Researcher: The target is a bacterial DUF1330 domain-containing protein, with this sequence: MPAYIIFTRTKTIDRGELEKYWSMIKKTMNGHAIEVLVSYGNFDVLEGEDIEGIVVAKFPDMASAKNWYYSDSYKAAAAHRIKGAIYNGVLVEGIF

The starting nanobody, numbered sequentially along its chain, is: QVQLQESGGGLVQPGGSLRLSCAASGFTISSSLMSWVRQAPGEGREWVSSIYVPLDITWYADSVKGRFTIARDNVKNTLYLLMDSLKSDDTAVYYCAKGLVPPRLSAMDYWGQGTQVTVSS

Co-folded model of the target and the binder:
């Protein structure tokens, strides 16, 4: 069963740190099977609180998603993400 | 300081081509989300295209899809808009912008001065 990580950015607090995170993302994907389906594309908030953007990444399974998210390379990038912006992140199992 | 300077505009006949350039300084476009926005005479600003450079993901407005190509040169720190099959409706001042979410104009914090593109027979 494929898995998806969904990030929503609710607020940017330090653009320099956010852009540092952005500069590191491609390298974190090395050795992982990741398909980026949405990367800050256009969106409408249909209900709930406003967001600044959304990322959706697809993985072969829940374990593959966790391997990336908890990898040393992603942790290094994520330290800058956390300093740069407030995100909500969810890992979910899909049907396809 | 973040600065954006557009160039390459001009007068062209319908069906013609132009390449716009946006020289960036004070930041590295390779880690940025960059956009082109245009403003026709007497009109509001219209988002044209964006690129999320870290992953080379591009977006285009429906009005330019298939005719315009956004590109960049990370070494020269320069954003490009390659415009083909130009129509009179493409006549506008074209701005380069640095932002956080395409195509949301309110999320664009830094703007260039613009370059005029005129498409006329």

Modeller: None of these binders has been made or assayed, so every structure and outcome is a prediction.

Researcher: Binder L55, in CDR2, rests against I25 and K26 on a target helix. What does L55R do?

Modeller: Predicted affinity is far lower than for the starting design, which remains the current lead. The variant has no reliable pose, so the arginine's contacts are unknown. Leucine probably suits the nonpolar surface of I25 and the K26 stem, whereas arginine would bring a positive charge next to that lysine.

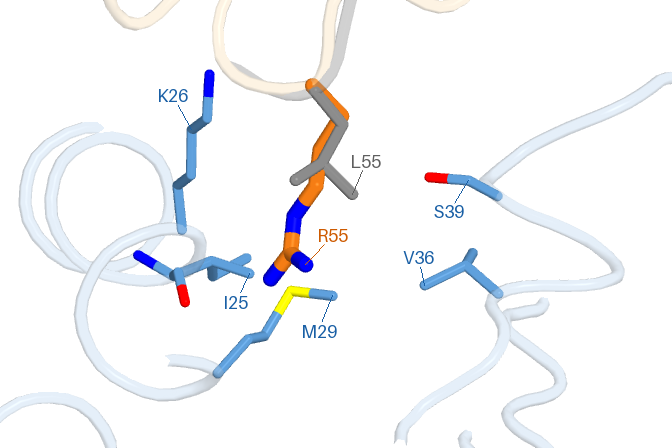
L55R laid onto the earlier design's pose, with the old side chain gray, the new one orange, and target I25, K26, M29, V36 and S39 blue. In every panel, a dashed line is a polar contact in that particular model; the text follows the consensus of the predictions, so the two can differ.

Researcher: In CDR1, binder S31 touches target S23. How does S31T fare?

Modeller: It is inferior to the current lead by the score, and its placement is uncertain. Threonine keeps the hydroxyl but adds a methyl group, so there may be little spare room beside the target helix.

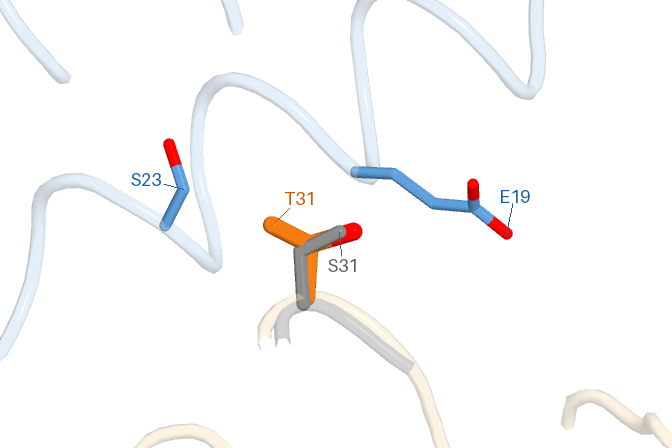
S31T beside target E19 and S23.

Researcher: What about L55T, at the leucine that meets target I25 and K26?

Modeller: Predicted binding is greatly reduced, and no dependable pose emerges. Threonine is uncharged, so charge alone cannot account for both results here. The site seems to want leucine's hydrophobic bulk, which a short polar side chain cannot supply.

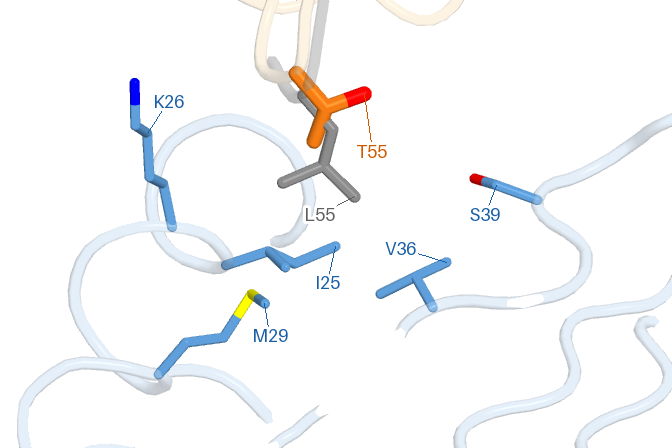
L55T laid onto the earlier design's pose, near target I25, K26 and M29.

Researcher: Binder Y52, also in CDR2, lies against target W22 and Y40. What happens with Y52Q?

Modeller: Predicted affinity decreases sharply. The glutamine cannot be placed with confidence, but a flexible polar amide is probably a poor substitute for a flat ring beside two aromatic residues.

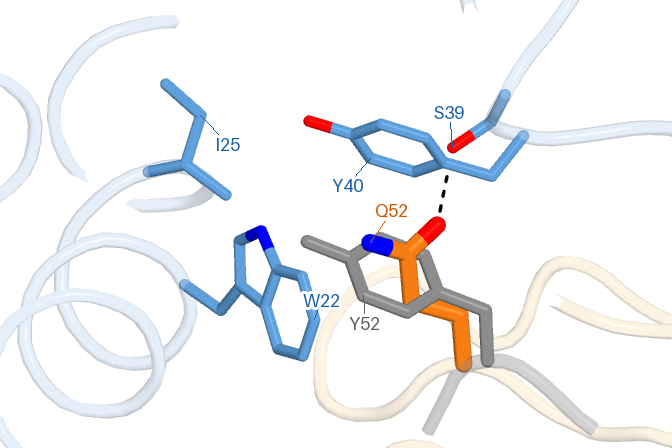
Y52Q with target W22, I25, S39 and Y40.

Researcher: Nearby, binder P54 also sits against target W22. And P54L?

Modeller: Predicted binding is essentially unchanged, and the mutation is not kept. The nanobody adopts a different pose, with L54 against target Y69 and Y70. The result therefore does not show that leucine can replace proline at W22.

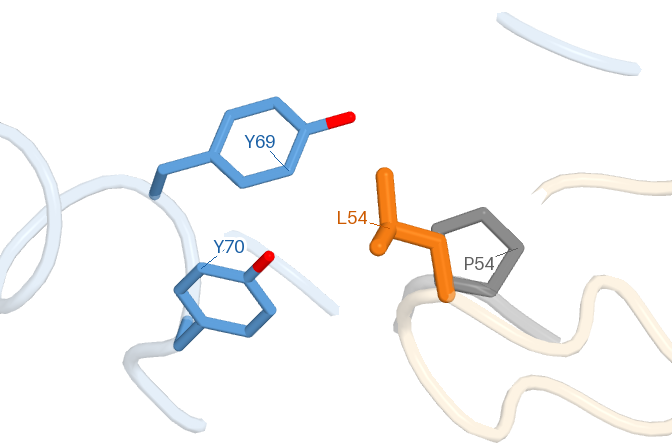
P54L by target Y69 and Y70, with the old binder laid onto the new pose.

Researcher: Y52A removes the binder ring that contacts target W22 and Y40. How does it compare?

Modeller: Its predicted affinity is lower than the current lead's. There is no trustworthy pose, though lost aromatic packing is the likely cost. The penalty is smaller than with glutamine, perhaps because alanine puts no polar group against that surface.

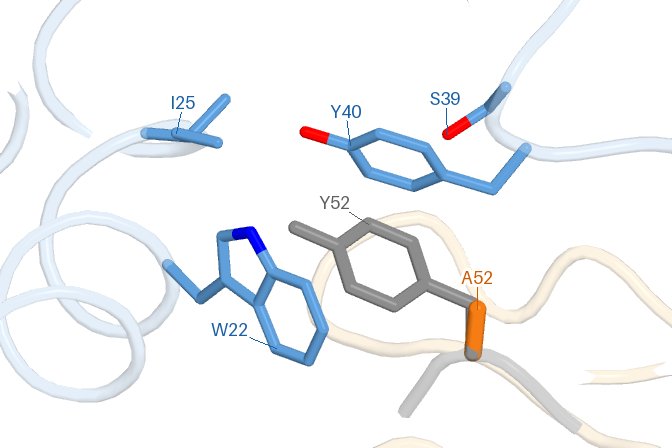
Y52A laid onto the earlier design's pose, near target W22 and Y40.

Researcher: Binder I57 in CDR2 only grazes target V36 and S39. What comes of I57V?

Modeller: Predicted binding is reduced, and the pose becomes uncertain. Valine is just one carbon smaller, and such faint starting contacts do not explain the loss.

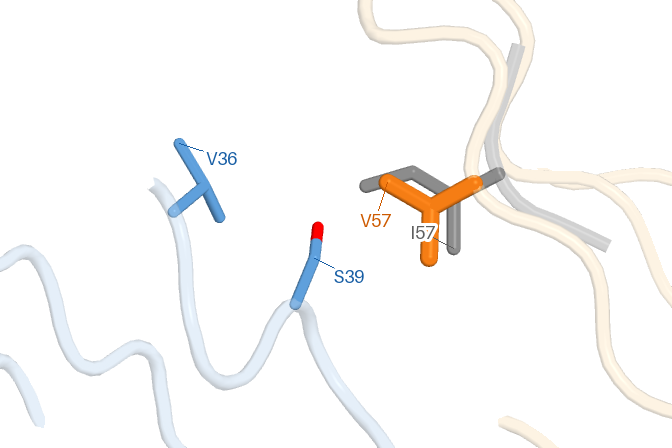
I57V next to target V36 and S39.

Researcher: And Y52F, at the tyrosine beside target W22 and Y40?

Modeller: Predicted affinity increases, making this variant the current lead. F52 keeps both aromatic contacts, and binder G99 gains a backbone hydrogen bond to target R15. Taken with glutamine and alanine, this suggests that the ring is the useful part. The hydroxyl may cost something to strip of water without gaining a partner.

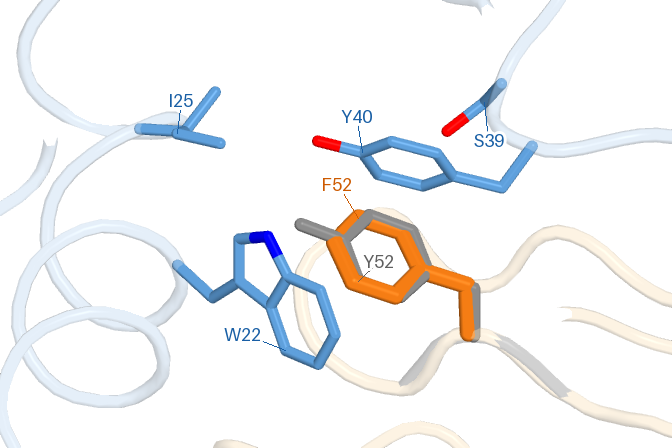
Y52F among target W22, I25, S39 and Y40.

Researcher: With F52 in place, binder V101 in CDR3 leans on target F43. What does V101S give?

Modeller: It is superior by the score, so V101S joins Y52F in the current lead. S101 forms hydrogen bonds to target R9 and the backbone of target E52, which suggests that its hydroxyl satisfies polar groups that valine cannot. Elsewhere, binder I57 settles against target V36 and S39, and binder W59 against target Y40. The G99 hydrogen bond disappears, as does the contact between binder P102 and target Y40.

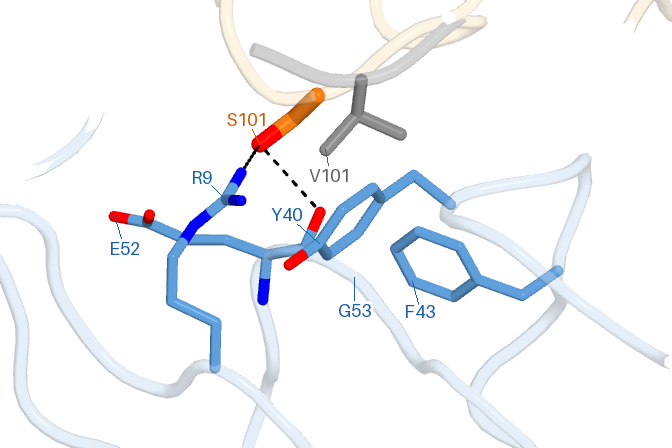
V101S with target R9, Y40, F43, E52 and G53.

Researcher: Further along CDR3, binder P103 touches N42 in a target loop. What is the effect of P103I?

Modeller: Predicted binding is improved, and the current lead now carries Y52F+V101S+P103I. I103 still meets N42. Binder P102 regains target Y40, and binder R104 recovers a hydrogen bond to the backbone of target F43. Meanwhile binder L33 and F52 lose contact with Y40, and binder I57 with target V36. Isoleucine may offer a better packing surface, and releasing proline's backbone constraint may help its neighbours fit.

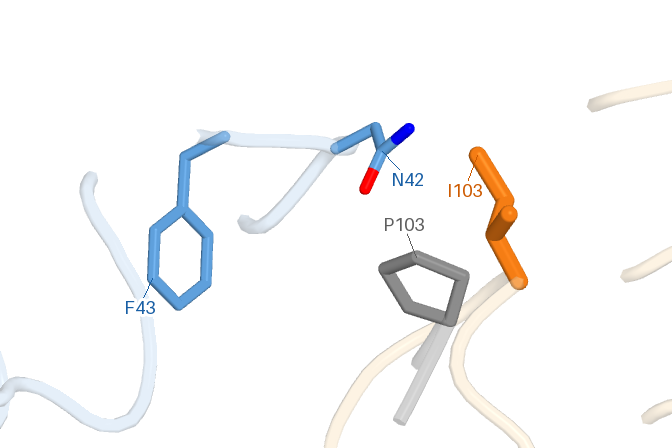
P103I beside target N42 and F43.

Researcher: Binder F52 now rests on target W22. How does F52P do?

Modeller: Predicted affinity is much lower. P52 merely brushes target S39, and its surroundings rearrange. Binder V53 meets W22 and makes a backbone hydrogen bond to S39, and binder S31 touches target S23. However, binder P54 loses W22 and binder L55 loses target I25. Besides removing the aromatic ring, proline probably distorts CDR2.

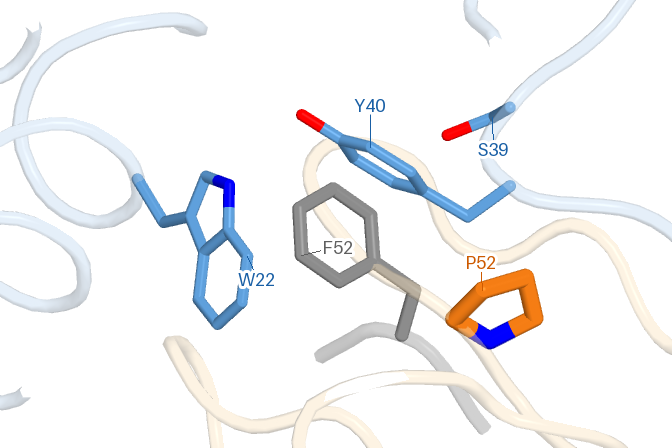
F52P near target W22, S39 and Y40.

Researcher: What about I103K, where the binder's isoleucine lies against target N42?

Modeller: That variant is inferior by the score. K103 still touches N42, so the contacts alone do not explain it. A flexible, charged side chain may pay more to be held at the interface than isoleucine does.

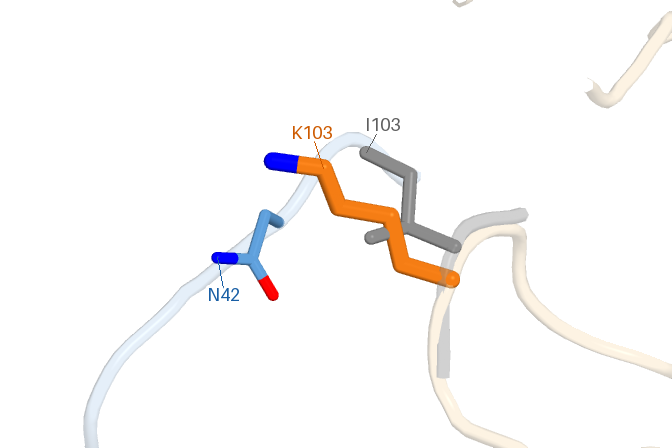
I103K next to target N42.

Researcher: And I103N, at the same contact with target N42?

Modeller: Predicted affinity decreases, and isoleucine stays. Asparagine also keeps the contact, but no hydrogen bond appears between the two amides. With both polar replacements falling short, the position seems to prefer nonpolar packing, even against a polar partner.

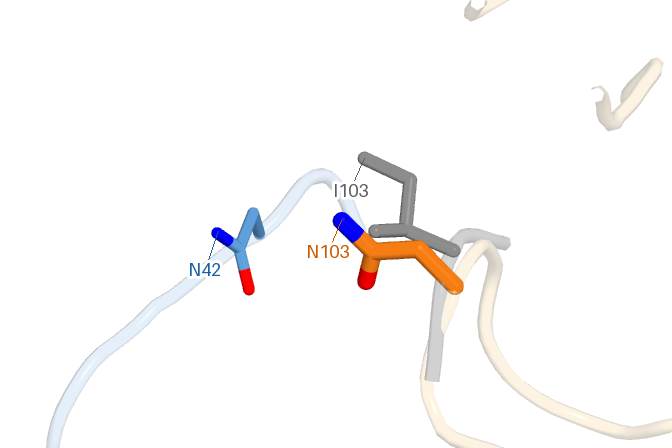
I103N next to target N42.

Researcher: Binder D109 in CDR3 lies against target R15 and forms a salt bridge with it. What follows from D109G?

Modeller: Predicted binding is reduced. G109 hardly reaches R15, and the salt bridge is gone. Losing that charge pair is the simplest explanation, although glycine might also loosen the loop.

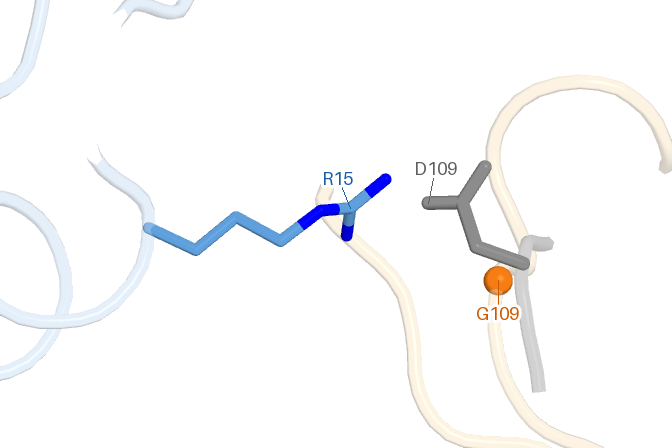
D109G beside target R15.

Researcher: Binder W59 in CDR2 covers target S39 and G41. How does W59L compare?

Modeller: Its predicted affinity is lower. L59 makes only glancing contact with target Y40 and G41. Binder L33 and F52 return to Y40, and binder I57 to target V36, but that does not make up the difference. The broad indole probably covers this stretch of small residues in a way that leucine cannot.

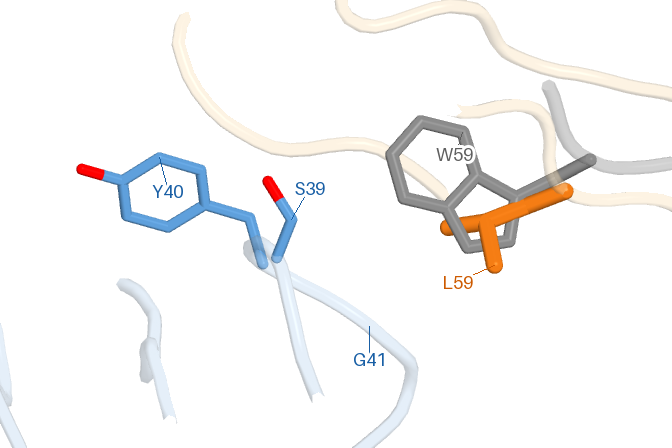
W59L with target S39, Y40 and G41.

Researcher: In the current lead, binder S31 sits against target E19. What does S31L do?

Modeller: It is far inferior by the score. L31 contacts target S23 instead. Together with the threonine result, this suggests that a small side chain fits best along this helix, though the swapped contact alone does not explain so large a drop.

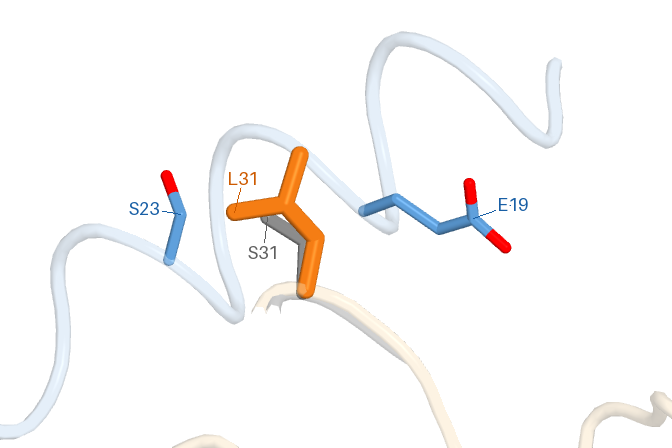
S31L beside target E19 and S23.

Researcher: Binder R104 in CDR3 lies along target F43 and hydrogen-bonds to its backbone. What happens with R104L?

Modeller: Predicted affinity decreases. L104 keeps the packing against F43, but its side chain cannot donate a hydrogen bond. Arginine appears to do two jobs here, with its long stem providing contact and its polar tip engaging the backbone.

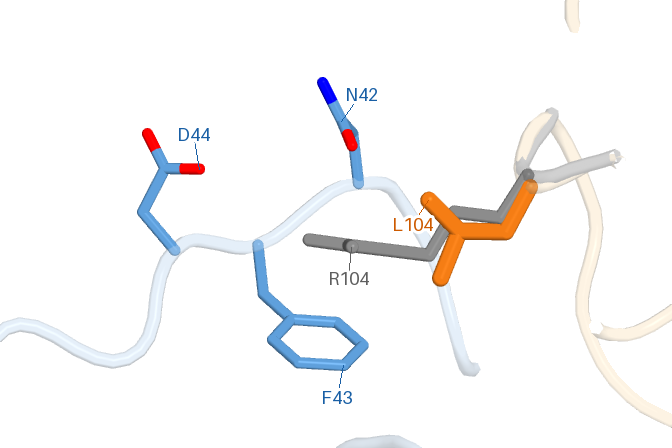
R104L near target N42, F43 and D44.

Researcher: And P54W, at the binder proline resting on target W22?

Modeller: Predicted binding is strongly reduced, with no credible pose. Tryptophan may be too bulky for the space that proline fills, and proline may also help shape CDR2. That would fit with leucine matching its lead only in a different pose.

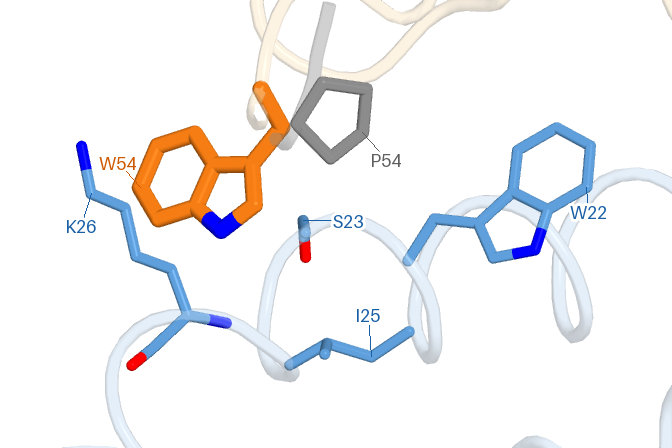
P54W with target W22, S23, I25 and K26.

Researcher: Which design is best overall?

Modeller: The one carrying Y52F+V101S+P103I. Its predicted affinity is far higher than the starting design's, and its interface is modelled with confidence. Its sequence is: QVQLQESGGGLVQPGGSLRLSCAASGFTISSSLMSWVRQAPGEGREWVSSIFVPLDITWYADSVKGRFTIARDNVKNTLYLLMDSLKSDDTAVYYCAKGLSPIRLSAMDYWGQGTQVTVSS

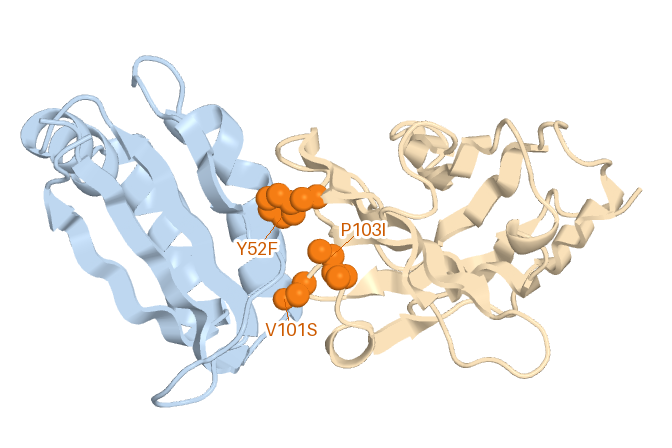
The whole final complex, with the target pale blue, the binder pale orange and the side chains that differ from the start as orange spheres.

Researcher: What does this target want from a binder?

Modeller: Against the target helix bearing W22, I25 and K26, the predictions favor nonpolar side chains: an aromatic ring at binder position 52, preferably phenylalanine, a compact proline at 54 and leucine at 55. They also favor a small serine at 31, isoleucine over valine at 57, and a broad tryptophan at 59 across target S39 and G41.

In CDR3, they favor a mix of packing and well-placed polar groups. That means a small hydroxyl side chain at 101 for target R9 and the E52 backbone, isoleucine at 103 against target N42, arginine at 104 for target F43 and its backbone, and aspartate at 109 opposite target R15. Four other binder residues contribute in the model, though no variant probes them: L33 on target W22, K98 paired with target E19, L100 at target R9, T12 and R15, and P102 on target Y40.

The predictions argue against added bulk at binder position 31, losing the aromatic ring at 52 or 59, tryptophan at 54, polar or charged residues at 55 and 103, and removing the polar groups at 104 and 109.